The target is a carrier domain-containing protein from Rhodobacterales, and the sequence shown may be just one domain of it. The site is a mostly helical surface where a hydrophobic patch lies among acidic side chains, and the binder is a nanobody.

Target sequence: MKSVRSVVIDALDSTIGIRSNPVFFDALTEGRDIELVALEVDSLTRFETLMQIEEALDIEIDDDEMMAQETLDGLIRYVEALAGRTAEVDA

Starting nanobody: QVQLQESGGGLVQAGGSLTLSCAVSGLTSSRSYTGWFRQAPGKEREFVAAIYGRNGGTYYTDSVKGRFTISRDNAKNTVFLQMNSLKPEDTAVYYCAAGVLVLTSDGSGYRIEYYWGQGTQVTVSS

The patch comprises the target's L44, F47, L50 and M51, bordered by its E48, E54 and E55, with D58 and E60 on an adjoining loop. Residues are numbered sequentially along each chain, not by an antibody scheme. Every structure and binding effect here is computed rather than measured. Each design mutates the template, meaning the best nanobody so far, and is compared with it.

## Design 1: R54→K

The CDR2 mutation R54→K is predicted to be affinity-neutral. Arginine forms salt bridges with the target's E55 and D58, whereas lysine keeps the charge but finds no lasting partner. These bridges apparently add little, as is common for ion pairs exposed to water. The template stays.

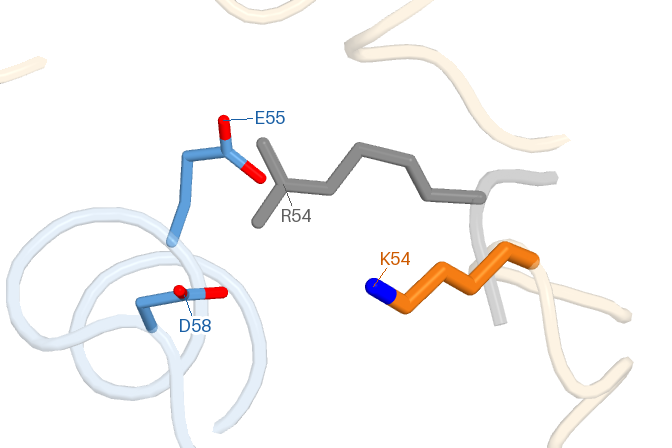
R54→K near the target's E55 and D58, with the old side chain gray, the new one orange and target residues blue. Here and below, any dashes link polar atoms that lie close in one sampled model; the text follows the consensus of the predictions, so the two can differ.

## Design 2: L101→S

Calculations indicate that L101→S, in CDR3, disfavors complex formation. Leucine rests against the target's Q52 and E55, whose side chains offer nonpolar stems beneath their polar tips. Serine is probably too small and polar to cover them, and the complex can no longer be modelled reliably. The template keeps L101.

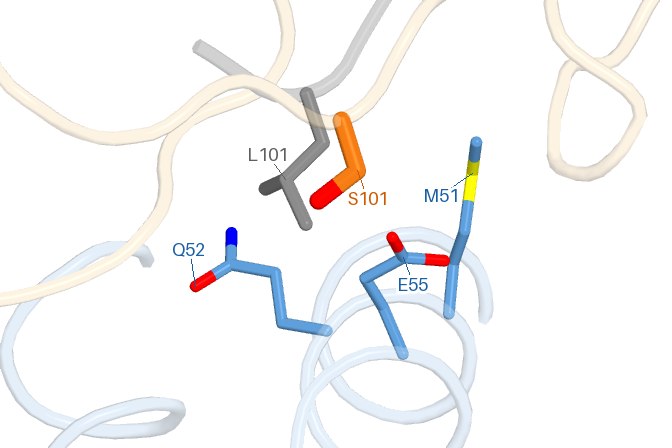
L101→S beside the target's M51, Q52 and E55.

## Design 3: R31→A/L101→G/Y114→H

R31→A/L101→G/Y114→H brings a probable large impairment of binding. In the template, R31 of CDR1 lies against the target's E55 and pairs with its charge, L101 covers Q52 and E55, and Y114 of CDR3 hydrogen-bonds to E48. No dependable binding geometry emerges for the mutant. Losing the leucine plausibly contributes, given design 2, but the effects cannot be separated here. The template is unchanged.

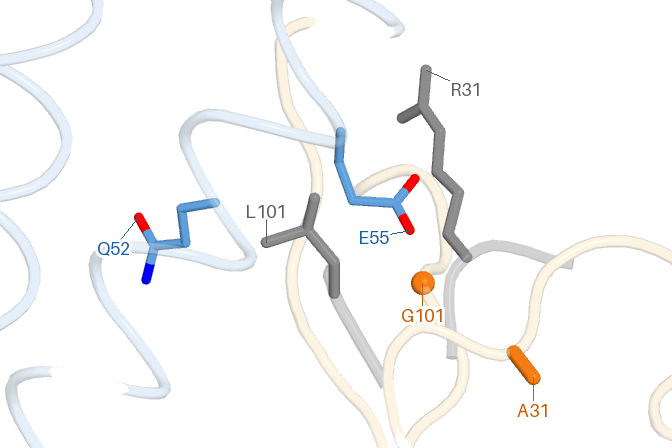
L101→G and R31→A with the target's Q52 and E55.

## Design 4: Y59→K

In a word, the prediction for Y59→K is worse. This CDR2 tyrosine lays its ring against the target's F47 and L50 and hydrogen-bonds to E54. With lysine, the nanobody's placement becomes uncertain. A positive charge might seem suited to an acidic target, but a flexible chain probably cannot replace a broad ring on the hydrophobic patch. Y59 stays.

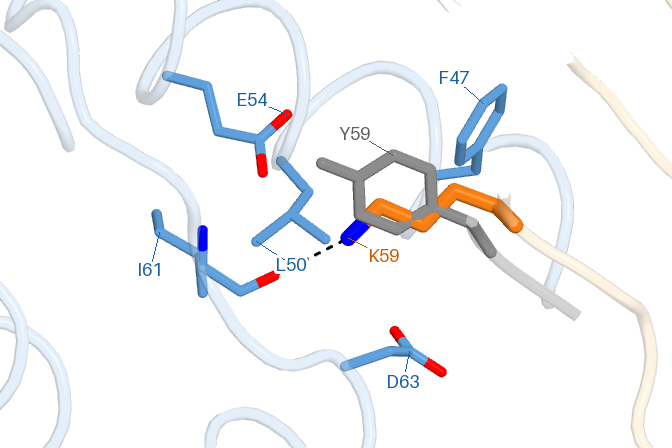
Y59→K among the target's F47, L50, E54, I61 and D63.

## Design 5: Y114→T

In the Y114→T variant, predicted recognition of the target is about equal to the template's. Threonine gives up the hydrogen bond to the target's E48 and makes no persistent contact, while the nanobody's Y52 gains contact with the target's F47. The hydrogen bond looks dispensable, though the new contact may offset its loss. The mutation is not adopted.

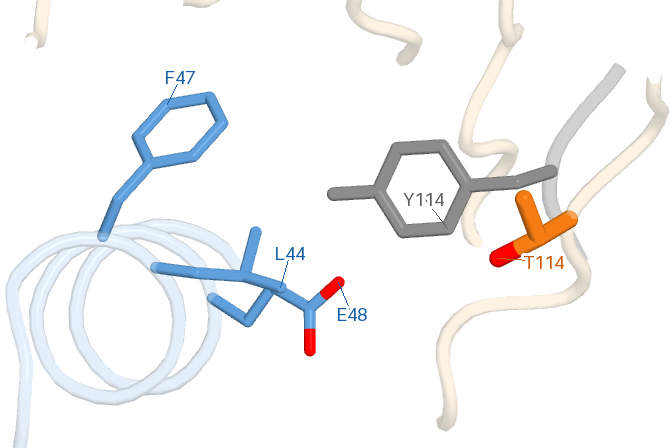
Y114→T near the target's L44, F47 and E48.

## Design 6: N55→L

What N55→L does to modelled binding is leave it about as is. Asparagine in CDR2 touches and hydrogen-bonds to the target's E60. Leucine cannot make that bond and lies against the target's D62 instead, as the nanobody shifts position.

The nanobody's R31 gains packing, a salt bridge and a backbone hydrogen bond with the target's E54. Meanwhile, its Y52 loses the hydrogen bond to E55, and its R54 loses the bridges to E55 and D58. The gains and losses seem to cancel, and the template stands.

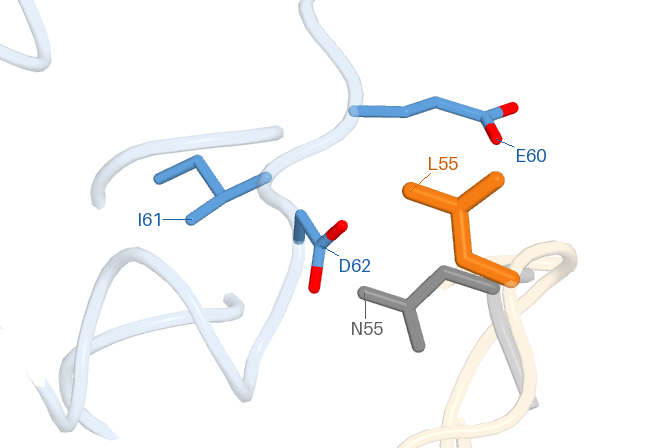
N55→L near the target's E60, I61 and D62, with the old binder laid onto the new pose.

## Design 7: Y114→W

The mutation Y114→W is classified by prediction as affinity-reducing. The tyrosine that bonds to the target's E48 gives way to a larger ring system, and no convincing complex is obtained. Since small threonine is tolerated, excess bulk is a likelier cause than the missing hydroxyl. The template keeps Y114.

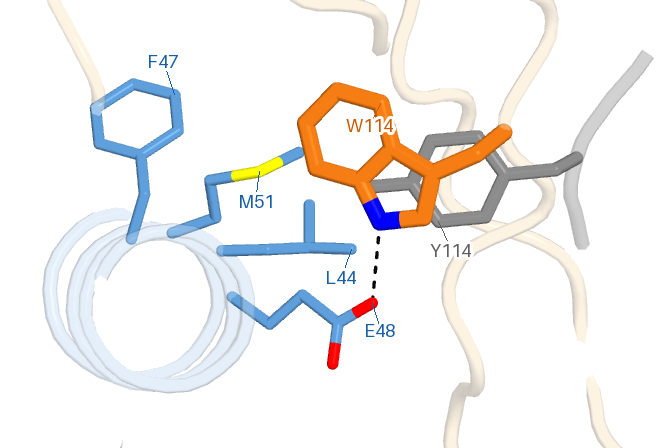
Y114→W with the target's L44, F47, E48 and M51.

## Design 8: Y114→H

Calculations indicate that Y114→H is roughly neutral toward complex formation. Histidine preserves the hydrogen bond to the target's E48 with a compact ring, consistent with a position that tolerates change but has limited room. This also suggests that the loss in design 3 comes mainly from the mutations at 31 and 101. The template is retained.

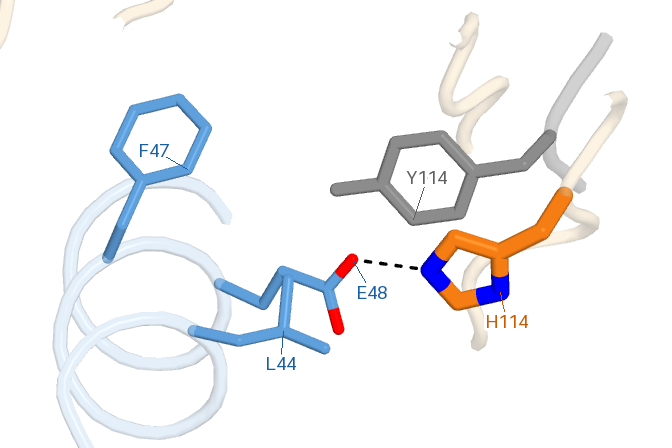
Y114→H beside the target's L44, F47 and E48.

## Design 9: G99→N

For G99→N, the forecast is a probable impairment of binding. This CDR3 glycine has no regular contact with the target, yet with asparagine the model cannot settle on a binding mode. The contacts do not explain why. Glycine may leave necessary space or permit a backbone shape that the loop needs. G99 stays.

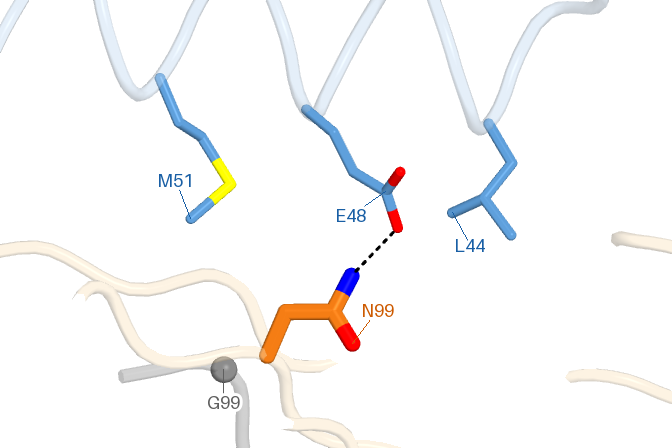
G99→N near the target's L44, E48 and M51.

## Design 10: Y52→K

Summed up in a word, Y52→K is predicted to be better. The CDR2 tyrosine hydrogen-bonds to the target's E55. Lysine instead runs along the target's F47 and M51 and ends in a salt bridge with E54. Both parts of the side chain seem useful, with the carbon chain covering the patch and the charged tip meeting its acidic rim. This design becomes the template.

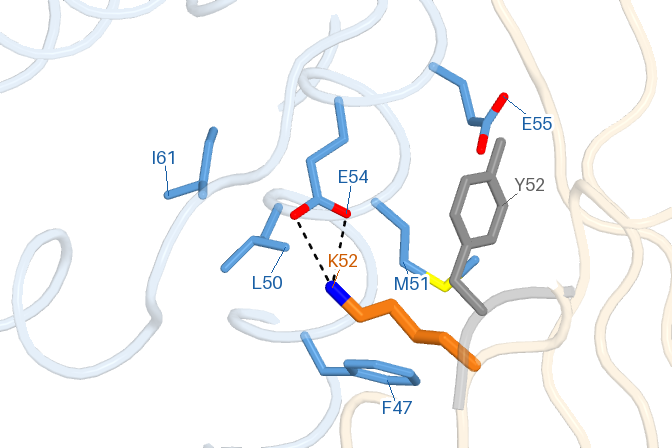
Y52→K among the target's F47, L50, M51, E54, E55 and I61.

## Design 11: Y33→F

With Y33→F, in CDR1, predicted recognition improves over the template. In the K52 background, tyrosine contacts the target's F47, E48 and M51 and hydrogen-bonds to E48. Phenylalanine keeps only the contacts with F47 and M51. Why should losing a hydrogen bond help? A hydroxyl must shed water to enter an interface, and its bond may not repay that cost beside this hydrophobic patch. F33 joins K52 in the template.

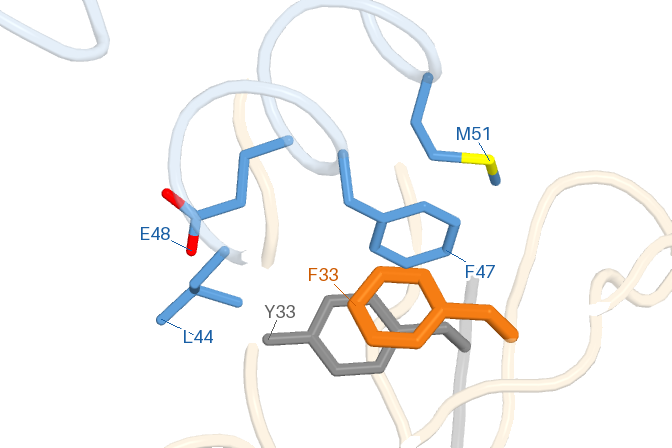
Y33→F against the target's L44, F47, E48 and M51.

## Design 12: Y59→N/L101→S/Y110→K

What Y59→N/L101→S/Y110→K does to predicted binding is weaken it greatly. In the current template, Y59 contacts the target's S43, F47 and D63 and hydrogen-bonds to R46 and the S43 backbone. Asparagine keeps just the backbone bond and the F47 contact. L101 covers the target's M51, Q52 and E55, whereas serine only grazes M51.

In CDR3, Y110 lies against the target's E55 and A56, and lysine trades this for a backbone hydrogen bond to S14. The nanobody's S108 also loses its backbone bond to the target's K2. Reduced packing is a likely cause, with L101→S already unfavorable alone on the earlier template. Nothing is carried forward.

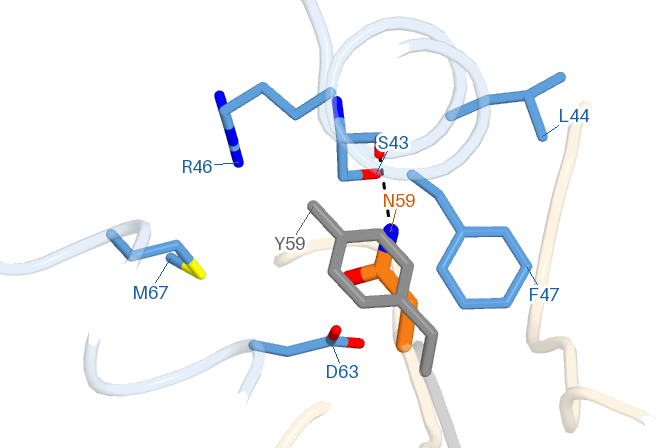
Y59→N with the target's S43, L44, R46, F47, D63 and M67.

## Design 13: R31→Q/L101→R/Y114→S

R31→Q/L101→R/Y114→S is predicted to be strongly affinity-reducing. Glutamine removes the charge that pairs with the target's E55, arginine puts a charge where leucine covers M51, Q52 and E55, and serine replaces the tyrosine bonded to E48. The resulting complex is too uncertain to read contacts from. Design 5 makes position 114 the weakest suspect, but no mutation is isolated. The template holds.

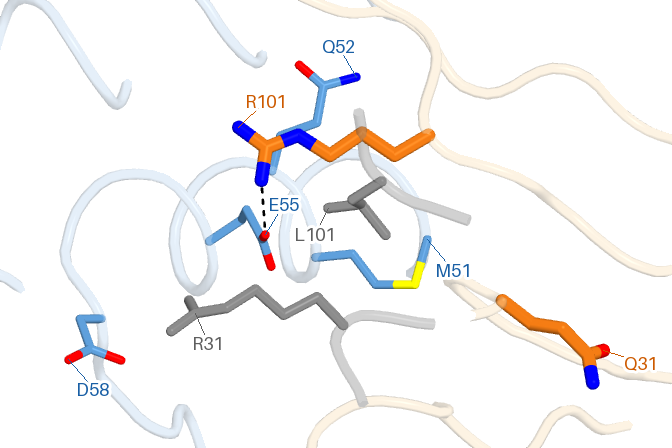
L101→R and R31→Q near the target's M51, Q52, E55 and D58.

## Design 14: K52→I/S105→G/Y110→L

Calculations indicate that K52→I/S105→G/Y110→L disfavors complex formation. Isoleucine still meets the target's F47 but loses lysine's contact with M51 and its bridge to E54. Position 105 in CDR3 has no stable contact before or after. Leucine at 110 only brushes the target's S14 and E55, where tyrosine rests on E55 and A56. The result fits a need for reach and charge at 52, although the loss at 110 could matter as much. The template is kept.

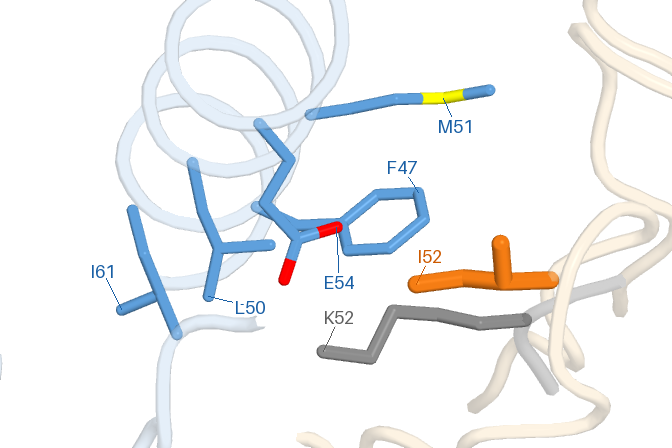
K52→I among the target's F47, L50, M51, E54 and I61.

## Design 15: R111→N

R111→N, in CDR3, is a probable wash for binding. Arginine has no consistent partner on the target, and asparagine makes only glancing contact with its S14. Even against an acidic protein, a positive charge without a partner seems to add little. The template keeps R111.

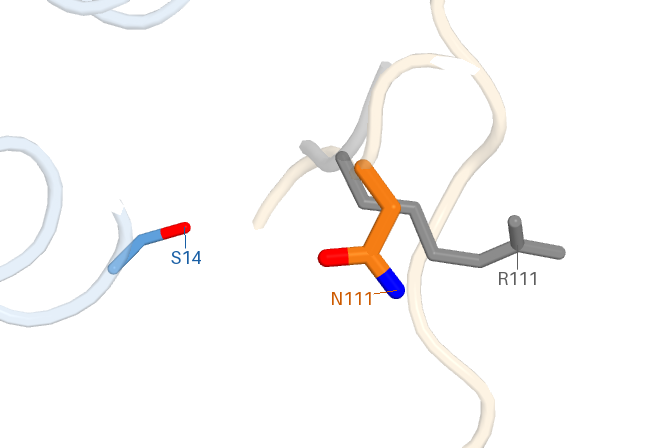
R111→N near the target's S14.

## Design 16: R31→E/S32→D/Y110→A

The one-word prediction for R31→E/S32→D/Y110→A is worse. Glutamate at 31 loses arginine's packing and salt bridge with the target's E55. Next door in CDR1, a serine that skims the target's M51 becomes an aspartate close to the like-charged E55. Alanine at 110 gives up the ring's contacts with E55 and A56 and scarcely reaches the target's S14 and Q52. Repulsion and lost packing may both contribute, and the template is unchanged.

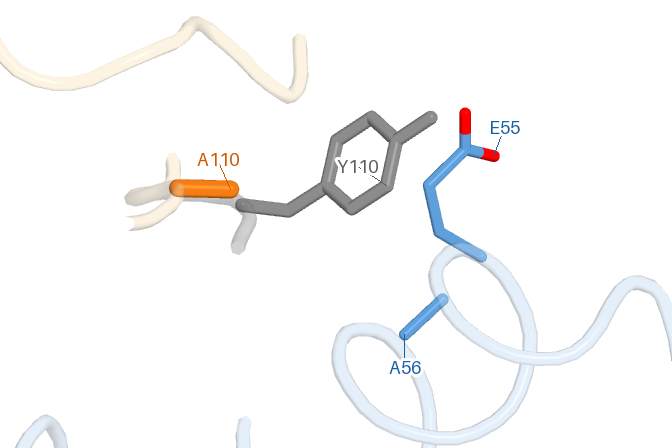
Y110→A beside the target's E55 and A56.

## Design 17: F33→Y/S108→G/Y114→F

In the F33→Y/S108→G/Y114→F variant, predicted recognition is poorer than in the template. Tyrosine at 33 regains its hydrogen bond to the target's E48 and contacts L44, F47, E48 and M51. Glycine at 108 keeps the backbone bond to the target's K2, and phenylalanine at 114 leans on E48 without bonding to it. The nanobody's Y110 adds contact with Q52 and a backbone bond to S14.

Added contacts need not make a better design. Reversing the gain of design 11 plausibly explains the loss, though the other mutations may share in it. None is adopted.

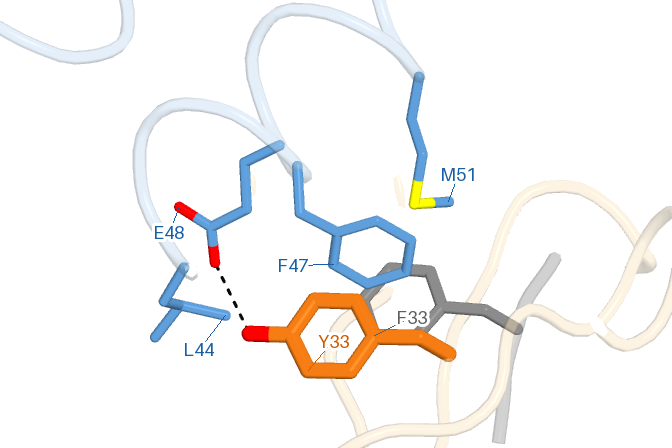
F33→Y against the target's L44, F47, E48 and M51.

## Design 18: R31→Y/Y59→K/Y110→R

The modelled effect of R31→Y/Y59→K/Y110→R is to weaken binding sharply. Tyrosine at 31 still touches the target's E55 but cannot form a salt bridge. Arginine at 110 supplies one, keeps contact with E55 and adds a backbone bond to S14, while losing A56. Lysine at 59 retains the target's F47 and bonds to the I61 backbone, but abandons S43, R46 and D63.

Elsewhere, the nanobody's own F47 separates from the target's L44, its K52 from the target's F47, and its S108 from K2. The new bridge does not appear to compensate for this loosening, and Y59→K is already suspect from design 4. The template stays.

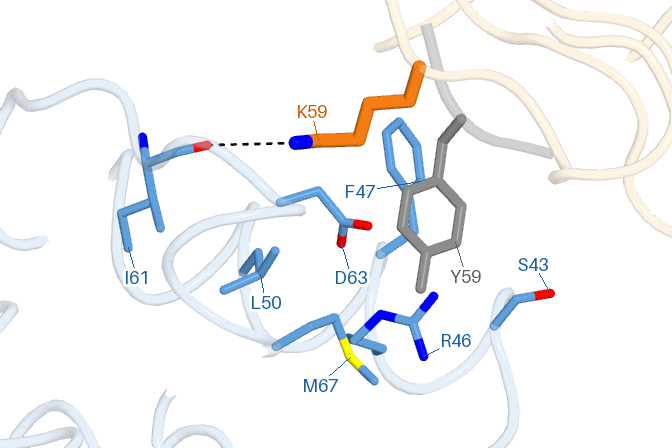
Y59→K among the target's S43, R46, F47, L50, I61, D63 and M67.

## Design 19: T34→V/V102→I/T104→K

T34→V/V102→I/T104→K is predicted to be affinity-enhancing. Neither position 34 in CDR1 nor position 102 in CDR3 holds a contact with the target, before or after. At 104, also in CDR3, threonine has no lasting contact and lysine only just reaches the target's S14. The contacts do not account for the gain. Better support for the loops or added positive charge could help, but no single mutation can be credited. This design becomes the template.

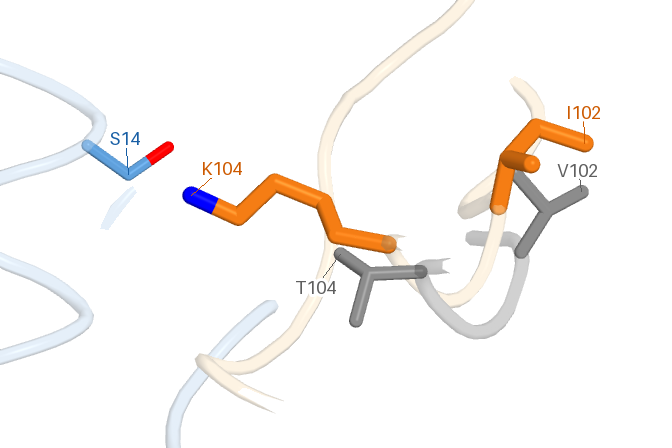
T104→K and V102→I with the target's S14.

## The resulting nanobody

Design 19 is the best overall, carrying Y33→F/T34→V/Y52→K/V102→I/T104→K. It is predicted to bind far better than the starting nanobody, with moderate confidence in the modelled interface.

Final sequence: QVQLQESGGGLVQAGGSLTLSCAVSGLTSSRSFVGWFRQAPGKEREFVAAIKGRNGGTYYTDSVKGRFTISRDNAKNTVFLQMNSLKPEDTAVYYCAAGVLILKSDGSGYRIEYYWGQGTQVTVSS

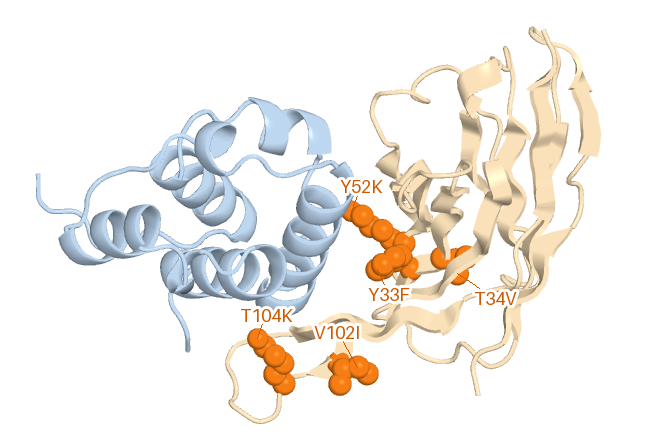
The whole final complex, with the target pale blue, the binder pale orange and the side chains that differ from the start as orange spheres.

## What the predictions favor

The predictions favor nonpolar cover over the target's F47 and M51, with positive charges placed where they can reach the acidic rim. On the nanobody, this means phenylalanine rather than tyrosine at 33, and a long, positively tipped lysine at 52 that crosses the patch to the target's E54. They also favor keeping tyrosine at 59, against the target's S43, R46 and F47, and leucine at 101, against its M51, Q52 and E55.

The nanobody's R31 and Y110 both meet the target's E55 and look worth keeping, although they are only ever changed in combination. Its V34, I102 and K104 are supported only as a set. Its framework residues F37 and F47 cover the target's L44 but are untested. Positions 54, 55, 111 and 114 tolerate some substitution without predicted gain.

The calculations argue against serine at 101, lysine at 59, tryptophan at 114 and asparagine in place of G99. Less directly, they discourage acidic residues near the target's E55. An extra hydrogen bond or positive charge is no assurance of improvement, especially when it costs packing on the hydrophobic patch.